Fitting an antibody to a basic and aromatic face of a bacterial replication protein

A surface that mixes lysines and arginines with exposed aromatic rings poses two chemical problems at once. The rings need close, largely nonpolar cover, while the flexible cations around them need polar partners or continued access to water. The site on this bacterial replication protein was such a surface, mostly helical with adjoining loops, and the binder was an antibody Fv.

Target sequence: MAKKLPPAKDWKSREIKDWNSHTFFAYLCDAHRQRRGIDYFSAKGIKIDVSMIKRMYDEFGKEETKMFIDECLKQYRGSAQFKVATFWFMSTYMKAQVMPDVQLAMQRQKQIAVEQDDMDDIEF

Starting Fv: VH: QVQLVQSGAEVKKPGSSVKVSCKASGYTFTDYVMNWVRQAPGQGLEWMGWIVVGEGFKYYNPKFKGRVTITADKSTSTAYMELSSLRSEDTAVYYCAREDLEIGLDYWGQGTTVTVSS VL: DIVMTQSPDSLAVSLGERATINCRSSQSIDDDYELEFFEWYQQKPGQPPKLLIYKASTRASGVPDRFSGSGSGTDFTLTISSLQAEDVAVYYCFHRNGALFTFGGGTKVEIK

This is the structural model for those sequences.
Amino acid sequence: MAKKLPPAKDWKSREIKDWNSHTFFAYLCDAHRQRRGIDYFSAKGIKIDVSMIKRMYDEFGKEETKMFIDECLKQYRGSAQFKVATFWFMSTYMKAQVMPDVQLAMQRQKQIAVEQDDMDDIEF
Amino acid sequence: QVQLVQSGAEVKKPGSSVKVSCKASGYTFTDYVMNWVRQAPGQGLEWMGWIVVGEGFKYYNPKFKGRVTITADKSTSTAYMELSSLRSEDTAVYYCAREDLEIGLDYWGQGTTVTVSS
Amino acid sequence: DIVMTQSPDSLAVSLGERATINCRSSQSIDDDYELEFFEWYQQKPGQPPKLLIYKASTRASGVPDRFSGSGSGTDFTLTISSLQAEDVAVYYCFHRNGALFTFGGGTKVEIK
């Protein structure tokens, strides 16, 4: 029996596997405010943002897309005219440099989890 | 008004390098992306790469990767494209083009003719 | 990566007649986000290219209303409703989405 999910915009109450594009957009807005100190505003509109986000997590995975957002927010410097780190900018201009590092980091996390499972089998 | 003024024509030998400059004026240089596009005689436009001037992110067309270096000097509002290991097929007009993130390549330089011959 | 294929390679049209230029992408561009990055450029002889249409259908500043762009999916069209002498040029479609930006091969428009 499928569990009733919290509202899509309540990213804190959803497991990442249950995030949809609106969940990611809510996360992006909150993370942008938290990390950069200003409100998020879409460059091309919210509909465009959610479409780009969905394309990214369909291609790379949801965990990778969240890590991508986080890393882009860390790296984005901005300017007086372009203070907001928009998802359009991230996906167009940052993806080629940032996503490979995210994928390597995810591969490393996957390998560590396998090694921990092997170690757990050797309990004394 | 927005202007992009490129360096003058170059004649180069095979195996050498060329560095084309593009001086921007009339706008905030660090707020835009600079693109480089070339056009061989009688041929179409070929995109070479871009640099996000303010952030420093850049990407090169894989066709040119390893031979193209795109840079920007914020203090002089000047972008540069360097193409190394020149071949005769690199004979072309090289353009810089400002990219407005919403609109596209809205302003272009006048072009720089690079001729590669013995 | 997206490949942009233009047709025809050249087109001869009488003054005042309609010219139609096609661009086909190798991947579908029917997402609203992808349409935001589809453009047409005009290059007159001896001149740099000039932005003509952006967002697939929006005319750039100063572009006459005889120019219109349309399309979605894999098929895009630039239309010149009444060809003028100053419209003799090569027209390029362009897609600037993702890291790799791509021009079509160009369509030369001439007076018949």
């Amino acid at each position: 029996m499928a569990k009733k999910l919290p509202p899509a915009k309540d990213w804190k109450s959803r497991e990442i596997k249950d995030w949809n594009s609106h969940t990611f957009f809510a996360y992006l807005c909150d993370a942008h405010r938290q990390r950069r100190g200003i409100d998020y505003f879409s460059a091309k509109g919210i509909k465009i943002d959610v479409s780009m986000i969905k394309r990214m997590y369909d291609e790379f995975g949801k965990e990778e897309t969240k890590m991508f957002i986080d890393e882009c927010l860390k790296q984005y410097r901005g300017s007086a005219q372009f203070k907001v780190a928009t998802f359009w900018f991230m996906s167009t201009y940052m993806k080629a440099q940032v996503m490979p590092d995210v994928q390597l980091a995810m591969q490393r996390q996957k390998q560590i989890a396998v090694e921990q499972d092997d170690m757990d089998d050797i309990e004394f | 008004q927005v202007q992009l003024v490129q360096s003058g024509a170059e004649v180069k030998k095979p195996g050498s390098s060329v560095k084309v400059s593009c001086k921007a004026s009339g706008y905030t240089f660090t707020d835009y992306v600079m693109n480089w596009v070339r056009q061989a005689p009688g041929q179409g436009l070929e995109w070479m790469g871009w640099i996000v001037v303010g952030e420093g992110f850049k990407y090169y067309n894989p066709k040119f990767k390893g031979r193209v270096t795109i840079t920007a000097d914020k203090s002089t509002s000047t972008a540069y494209m360097e193409l190394s290991s020149l071949r005769s097929e690199d004979t072309a007009v090289y353009y810089c083009a400002r990219e407005d993130l919403e609109i596209g390549l809205d302003y272009w330089g006048q072009g720089t003719t690079v001729t590669v011959s013995s | 990566d997206i490949v942009m294929t233009q047709s025809p390679d050249s087109l001869a049209v009488s003054l005042g007649e309609r010219a139609t230029i096609n661009c086909r992408s190798s991947q579908s561009i029917d997402d609203d986000y992808e349409l935001e990055f589809f453009e047409w450029y005009q290059q007159k002889p001896g001149q740099p290219p000039k932005l003509l249409i952006y967002k697939a259908s929006t005319r750039a500043s100063g572009v006459p209303d005889r120019f219109s762009g349309s399309g979605s999916g894999t098929d895009f069209t630039l239309t010149i409703s009444s060809l003028q002498a100053e419209d003799v040029a090569v027209y390029y479609c362009f897609h600037r989405n993702g890291a790799l930006f791509t021009f079509g091969g160009g369509t030369k428009v001439e007076i018949k």

All structures and changes in binding described here were computational predictions, and none was confirmed by measurement. Binder residues carry H: or L: for the heavy or light chain and are numbered sequentially, not by an antibody scheme; residues without a prefix belong to the target. A script chose the substitutions, and each round was compared with the template, the best design up to that point.

In the starting model, the heavy chain gathered around Y93 and neighbouring W88 and F89, and reached the loop containing R77. Acidic residues in CDR-L1 paired with K44, K47 and R55.

The first round combined H:W50→L in CDR-H2 with H:L101→R in CDR-H3. The tryptophan had rested on Y93, and the leucine on W88, F89 and Y93. The modelled interface improved, and this design became the template. H:L50 still met Y93, while H:R101 lay against F82, W88 and F89, although H:E55 lost its hydrogen bonds to the backbone of R77 and G78. Arginine's length and flat, cationic tip plausibly suited the aromatic cluster, but this round could not separate the two substitutions.

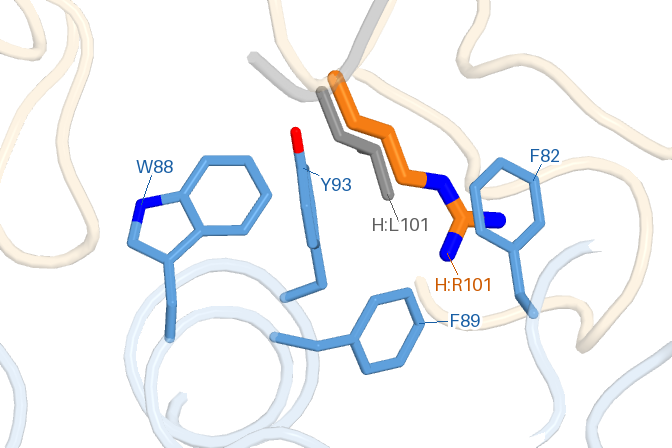
H:L101→R beside F82, W88, F89 and Y93, with the old side chain gray, the new one orange and target residues blue. The close-ups each come from a single predicted structure, whose polar contacts are dashed; the text counts only contacts that most of the models share.

Round two paired L:D32→E in CDR-L1 with L:G98→S in CDR-L3. The aspartate had formed a salt bridge with K47, and the glycine had only grazed S91, T92 and K95. The modelled interaction got weaker. The glutamate kept the bridge and the serine remained at the fringe, so the contacts offered no clear explanation.

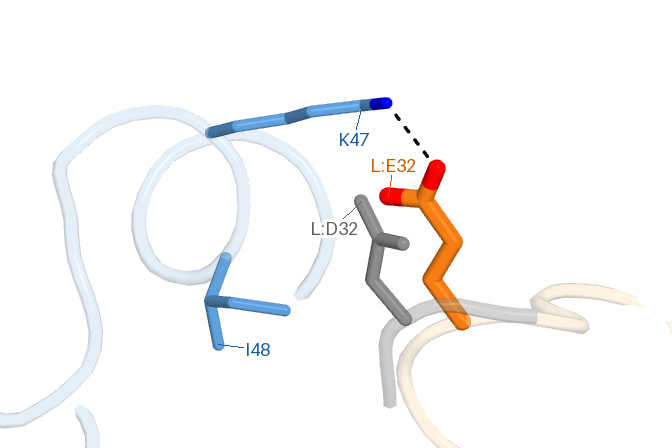
L:D32→E with target residues K47 and I48.

Next came H:E99→G and L:Y33→R, replacing a CDR-H3 glutamate hydrogen-bonded to Y93 and a CDR-L1 tyrosine lying against M52. The modelled interface deteriorated sharply, and the antibody could not be placed reliably. Losing the bond to Y93, loosening the loop with glycine, or bringing a cation near R55 could each have contributed.

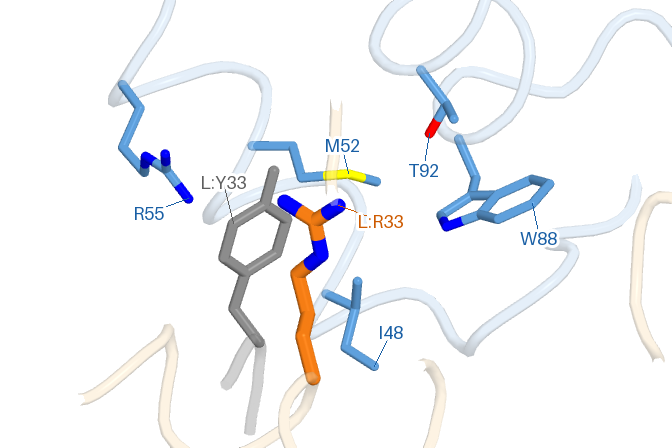
L:Y33→R with I48, M52, R55, W88 and T92.

In round four, L:E36→Q altered the CDR-L1 residue that formed a salt bridge with K44. This was expected to reduce affinity. Glutamine still hydrogen-bonded to K44, but the bridge between L:D32 and K47 also disappeared. Because the two side chains are nearly the same shape, the result suggested that the negative charge itself mattered here.

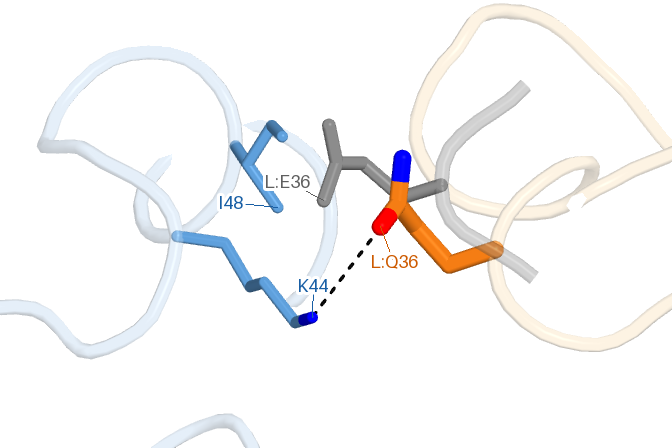
L:E36→Q with K44 and I48.

Round five tested H:G56→D in CDR-H2 and L:I29→S in CDR-L1, where the glycine had brushed Q97 and the isoleucine had leaned on R55. Predicted affinity was essentially unchanged, and the template was kept. The aspartate made only glancing contact with R77 and Q97, and the serine exchanged packing against R55 for a hydrogen bond, perhaps an even trade.

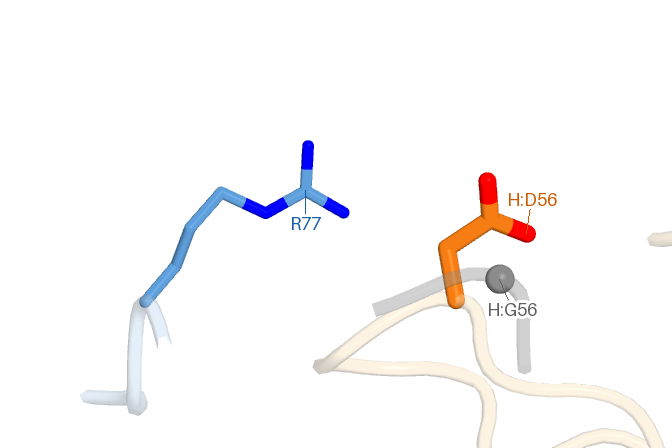
H:G56→D near R77.

L:G98→A and L:A99→V followed, at adjacent CDR-L3 positions. The glycine had been loosely near S91, T92 and K95, and the alanine near R55 and K95. The modelled interaction weakened. Both replacements stayed marginal, so the extra nonpolar bulk apparently found nothing useful to cover on this polar edge.

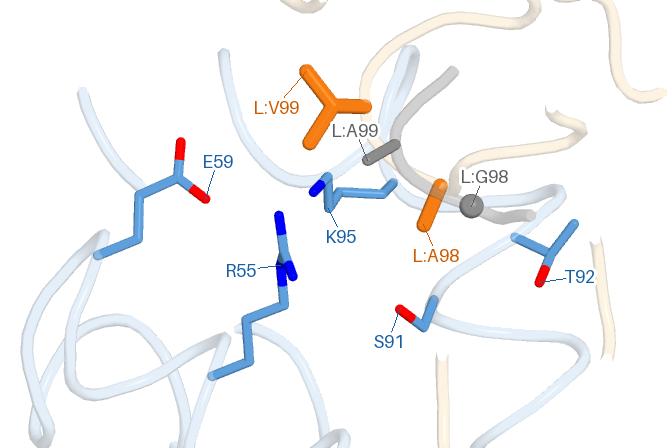
L:G98→A and L:A99→V with R55, E59, S91, T92 and K95.

Round seven restored the original tryptophan with H:L50→W and added L:N97→P in CDR-L3. The leucine had contacted Y93, while the asparagine had scarcely reached T92. The modelled interface improved, and both were carried forward. H:W50 lay against Y93 and H:E55 regained its backbone hydrogen bonds to R77 and G78, though the L:D32 bridge to K47 was lost. Proline made no lasting target contact. The larger ring may have seated CDR-H2 better, or the proline may have stiffened its own loop.

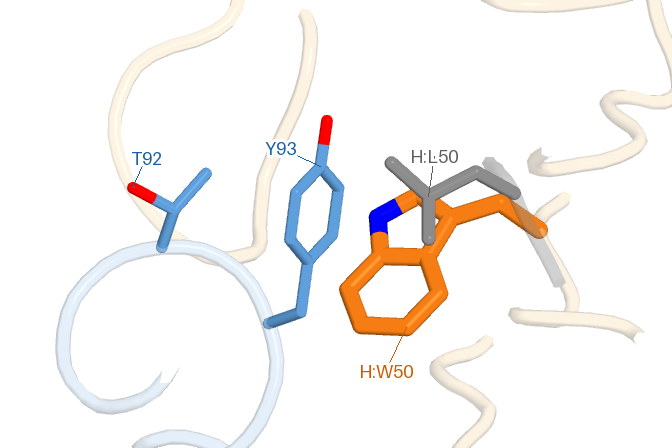
H:L50→W with T92 and Y93.

In round eight, H:R101→W replaced the arginine that now touched F82, W88, F89 and Y93. The modelled interaction got weaker. Tryptophan reached the same rings, but a hydrogen bond from L:E36 to W88 was lost. A broad aromatic side chain seemed an imperfect substitute for a flexible cation, which can engage ring faces through cation–π attraction.

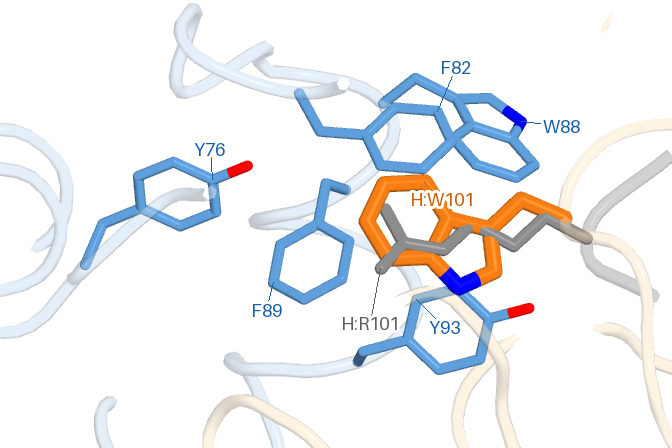
H:R101→W among Y76, F82, W88, F89 and Y93.

Round nine combined H:E55→Q in CDR-H2 with H:E102→F in CDR-H3. H:E55 had lain along Y76, R77 and F89 while bonding to the backbone of R77 and G78, and H:E102 had formed a salt bridge with K44. A large loss of affinity was predicted. Glutamine held on to R77 but not G78, and phenylalanine rested on A43 and K44 with no charge to offer. Removing two acids from a basic surface was a likely cause, though their shares were unresolved.

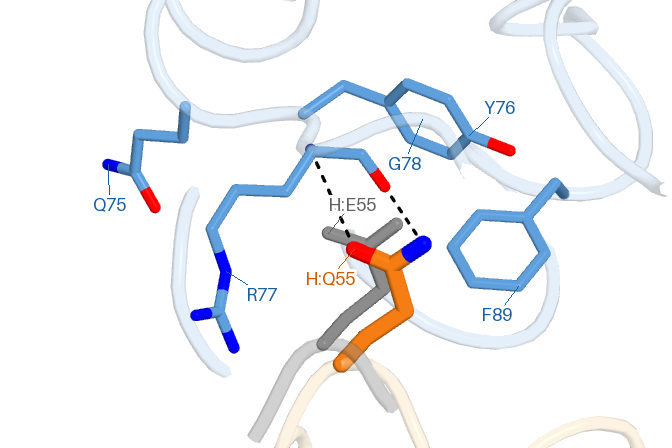
H:E55→Q with Q75, Y76, R77, G78 and F89.

H:R101→I then changed the arginine lying among F82, W88, F89 and Y93. The modelled interface deteriorated markedly. Isoleucine retained W88, F89 and Y93 but fell short of F82, and elsewhere L:D31 lost a salt bridge with R55. Hydrophobicity alone apparently did not make up for reach and charge.

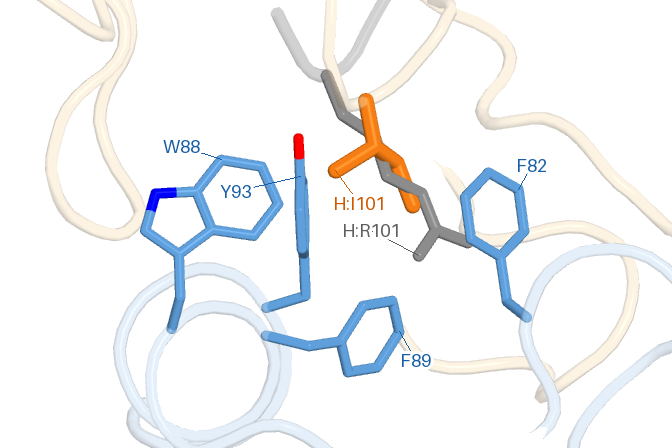
H:R101→I with F82, W88, F89 and Y93.

Round eleven tried H:R101→A against the same aromatic cluster. This was expected to reduce affinity greatly. Alanine touched only W88 and Y93, presumably leaving F82 and F89 poorly covered.

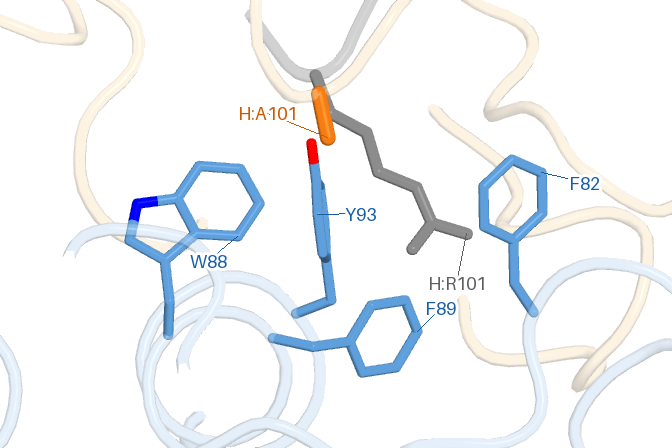
H:R101→A with F82, W88, F89 and Y93.

In round twelve, H:G54→Q in CDR-H2 accompanied L:Y33→W. The glycine had just skimmed R77; the tyrosine had sat against M52 and W88 and hydrogen-bonded to T92. The modelled interaction got much weaker. Glutamine gained a bond to the G78 backbone, while tryptophan lay toward I48, M52 and R55, giving up W88 and T92. The larger ring may have fitted badly, or CDR-H2 may have needed its glycine. Either way, a new hydrogen bond did not guarantee a better design.

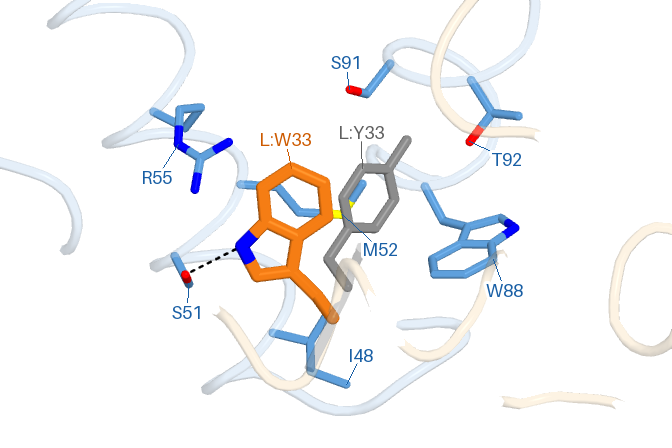
L:Y33→W with I48, S51, M52, R55, W88, S91 and T92.

Round thirteen made H:F57→Y and H:R101→D. The CDR-H2 phenylalanine had nestled against Q75, F89 and M94, and the arginine against its aromatic cluster. The modelled interface deteriorated severely, with no dependable binding orientation. A carboxylate among the rings was a plausible culprit, but the effect of the added hydroxyl could not be judged separately.

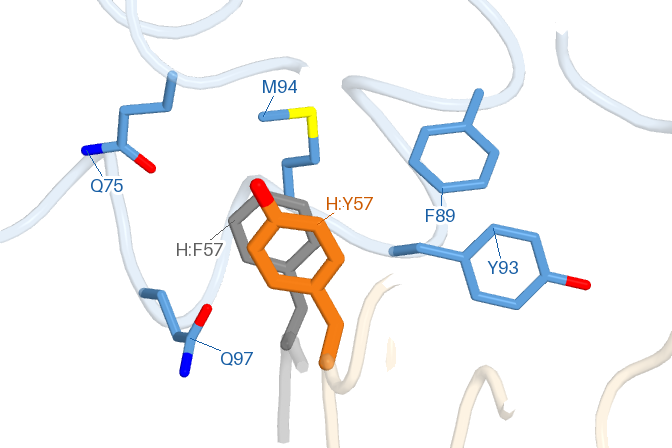
H:F57→Y with Q75, F89, Y93, M94 and Q97.

H:V33→L and H:E55→K came next. The CDR-H1 valine had touched Y93, and the glutamate had gripped the backbone of R77 and G78. Predicted affinity fell steeply, and no trustworthy complex emerged. Lysine cannot accept hydrogen bonds from backbone amides and would put a positive charge beside R77; leucine might also have crowded Y93.

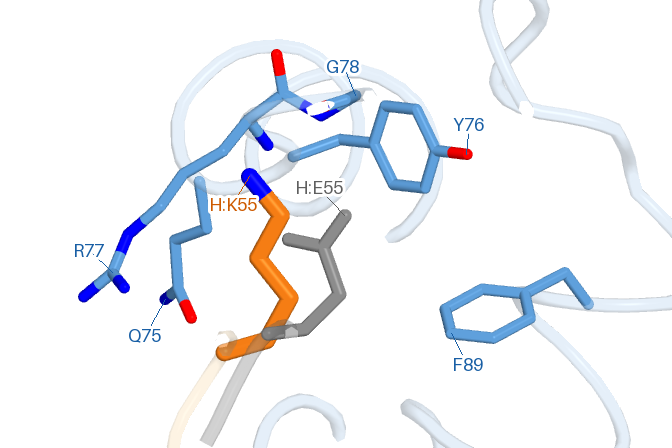
H:E55→K laid onto the template's pose, with Q75, Y76, R77, G78 and F89.

Round fifteen introduced H:R101→D alone, again at the contact with F82, W88, F89 and Y93. The modelled interaction became far weaker. Aspartate kept only W88, as might be expected of a short anion that is costly to dehydrate and poorly matched to ring faces. This substitution was therefore damaging even without H:F57→Y.

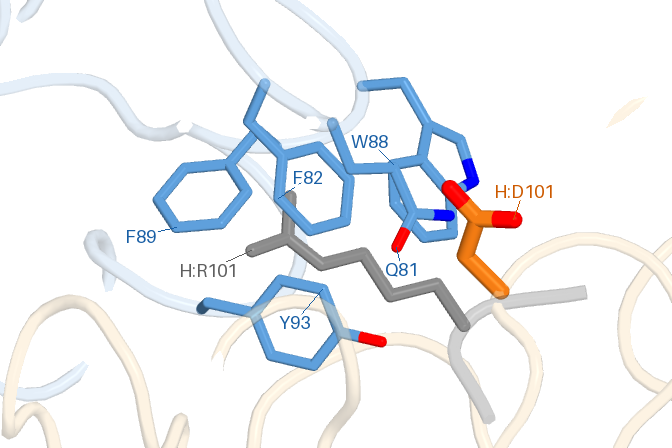
H:R101→D with Q81, F82, W88, F89 and Y93.

Round sixteen combined L:I29→F and L:F37→I in CDR-L1. In this template the isoleucine had no persistent target contact, while the phenylalanine lay on W88 and T92. The pair was expected to enhance affinity and gave a new template. L:F29 settled against R55, L:I37 kept W88, L:D30 reached S51, and L:D32 recovered its bridge to K47. In exchange, the L:D31 bridge to R55, the L:Y33 bond to T92 and the H:R101 contact with W88 were lost. The loop seemed to have resettled favourably, perhaps helped by a ring against R55, though neither substitution was tested alone.

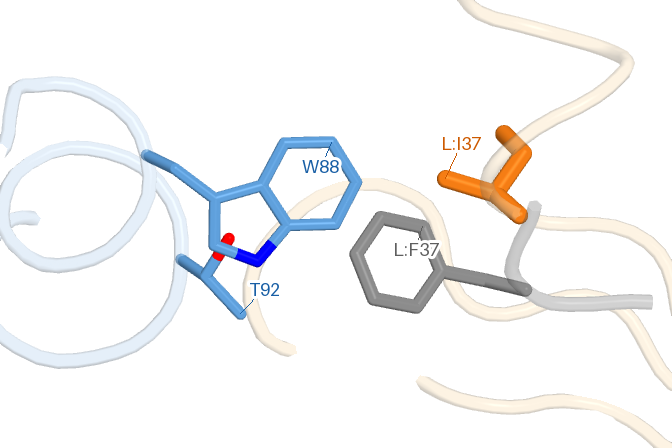
L:F37→I with W88 and T92.

In round seventeen, L:G98→S was made by itself, at a glycine only lightly touching S91 and T92. The modelled interface improved, and the serine was kept. It hydrogen-bonded to K95 and the backbone of S91, and neighbouring L:A99 gained a backbone-to-backbone bond with T92. Serine had made no such bonds in round two, when it came with L:D32→E and preceded L:N97→P and the CDR-L1 substitutions. Its value therefore probably depended on how its surroundings positioned the loop.

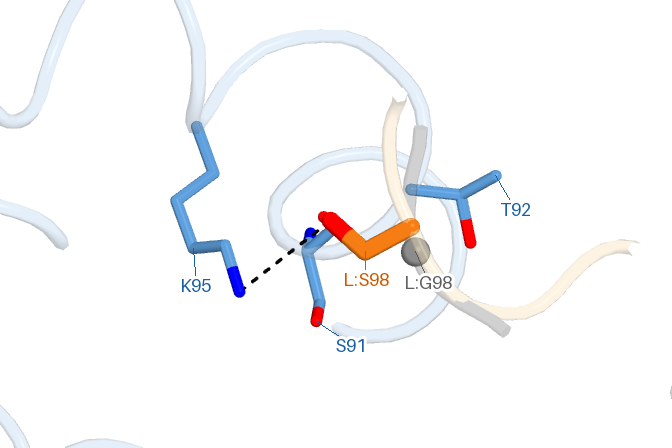
L:G98→S with S91, T92 and K95.

That design was the best overall, with a confidently modelled interface and predicted binding far better than the start's. It carried H:L101→R, L:I29→F, L:F37→I, L:N97→P and L:G98→S.

Final Fv: VH: QVQLVQSGAEVKKPGSSVKVSCKASGYTFTDYVMNWVRQAPGQGLEWMGWIVVGEGFKYYNPKFKGRVTITADKSTSTAYMELSSLRSEDTAVYYCAREDREIGLDYWGQGTTVTVSS VL: DIVMTQSPDSLAVSLGERATINCRSSQSFDDDYELEIFEWYQQKPGQPPKLLIYKASTRASGVPDRFSGSGSGTDFTLTISSLQAEDVAVYYCFHRPSALFTFGGGTKVEIK

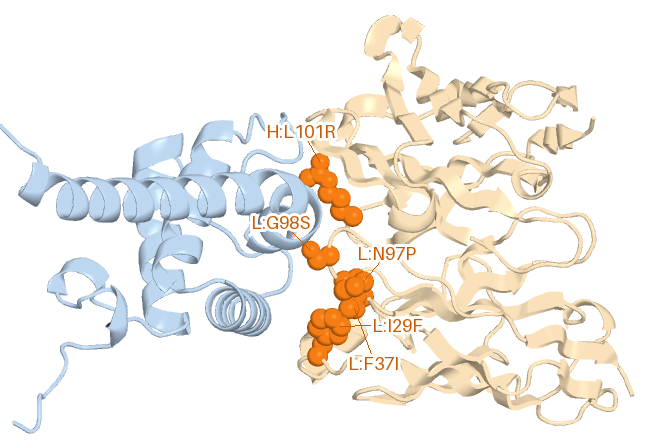
The whole final complex, with the target pale blue, the binder pale orange and side chains that differ from the start as orange spheres.

Taken together, the predictions favoured a binder that covered the aromatic centre and met the basic rim with acids. The clearest preference was for arginine at H:101, reaching F82 and F89; tryptophan did worse, and isoleucine, alanine and aspartate far worse. Y93 was enclosed by H:V33, H:W50 and H:V52 and hydrogen-bonded by H:E99, while H:F57 covered F89 and M94, and L:Y33 and L:I37 covered W88. On the rim, the models favoured glutamate at L:36 for K44 and retained H:E102 by K44, L:D32 by K47 and H:E55 on the R77–G78 backbone, although those latter acids were changed only in pairs of substitutions. They also favoured the L:F29 and L:I37 combination and, with L:P97 in place, a small hydroxyl at L:98 facing S91 and K95. The predictions argued against shortening H:101 or making it acidic, against neutralising the rim acids and, less certainly, against new cations near R55 or R77, replacing L:Y33, or adding nonpolar bulk at L:98 and L:99.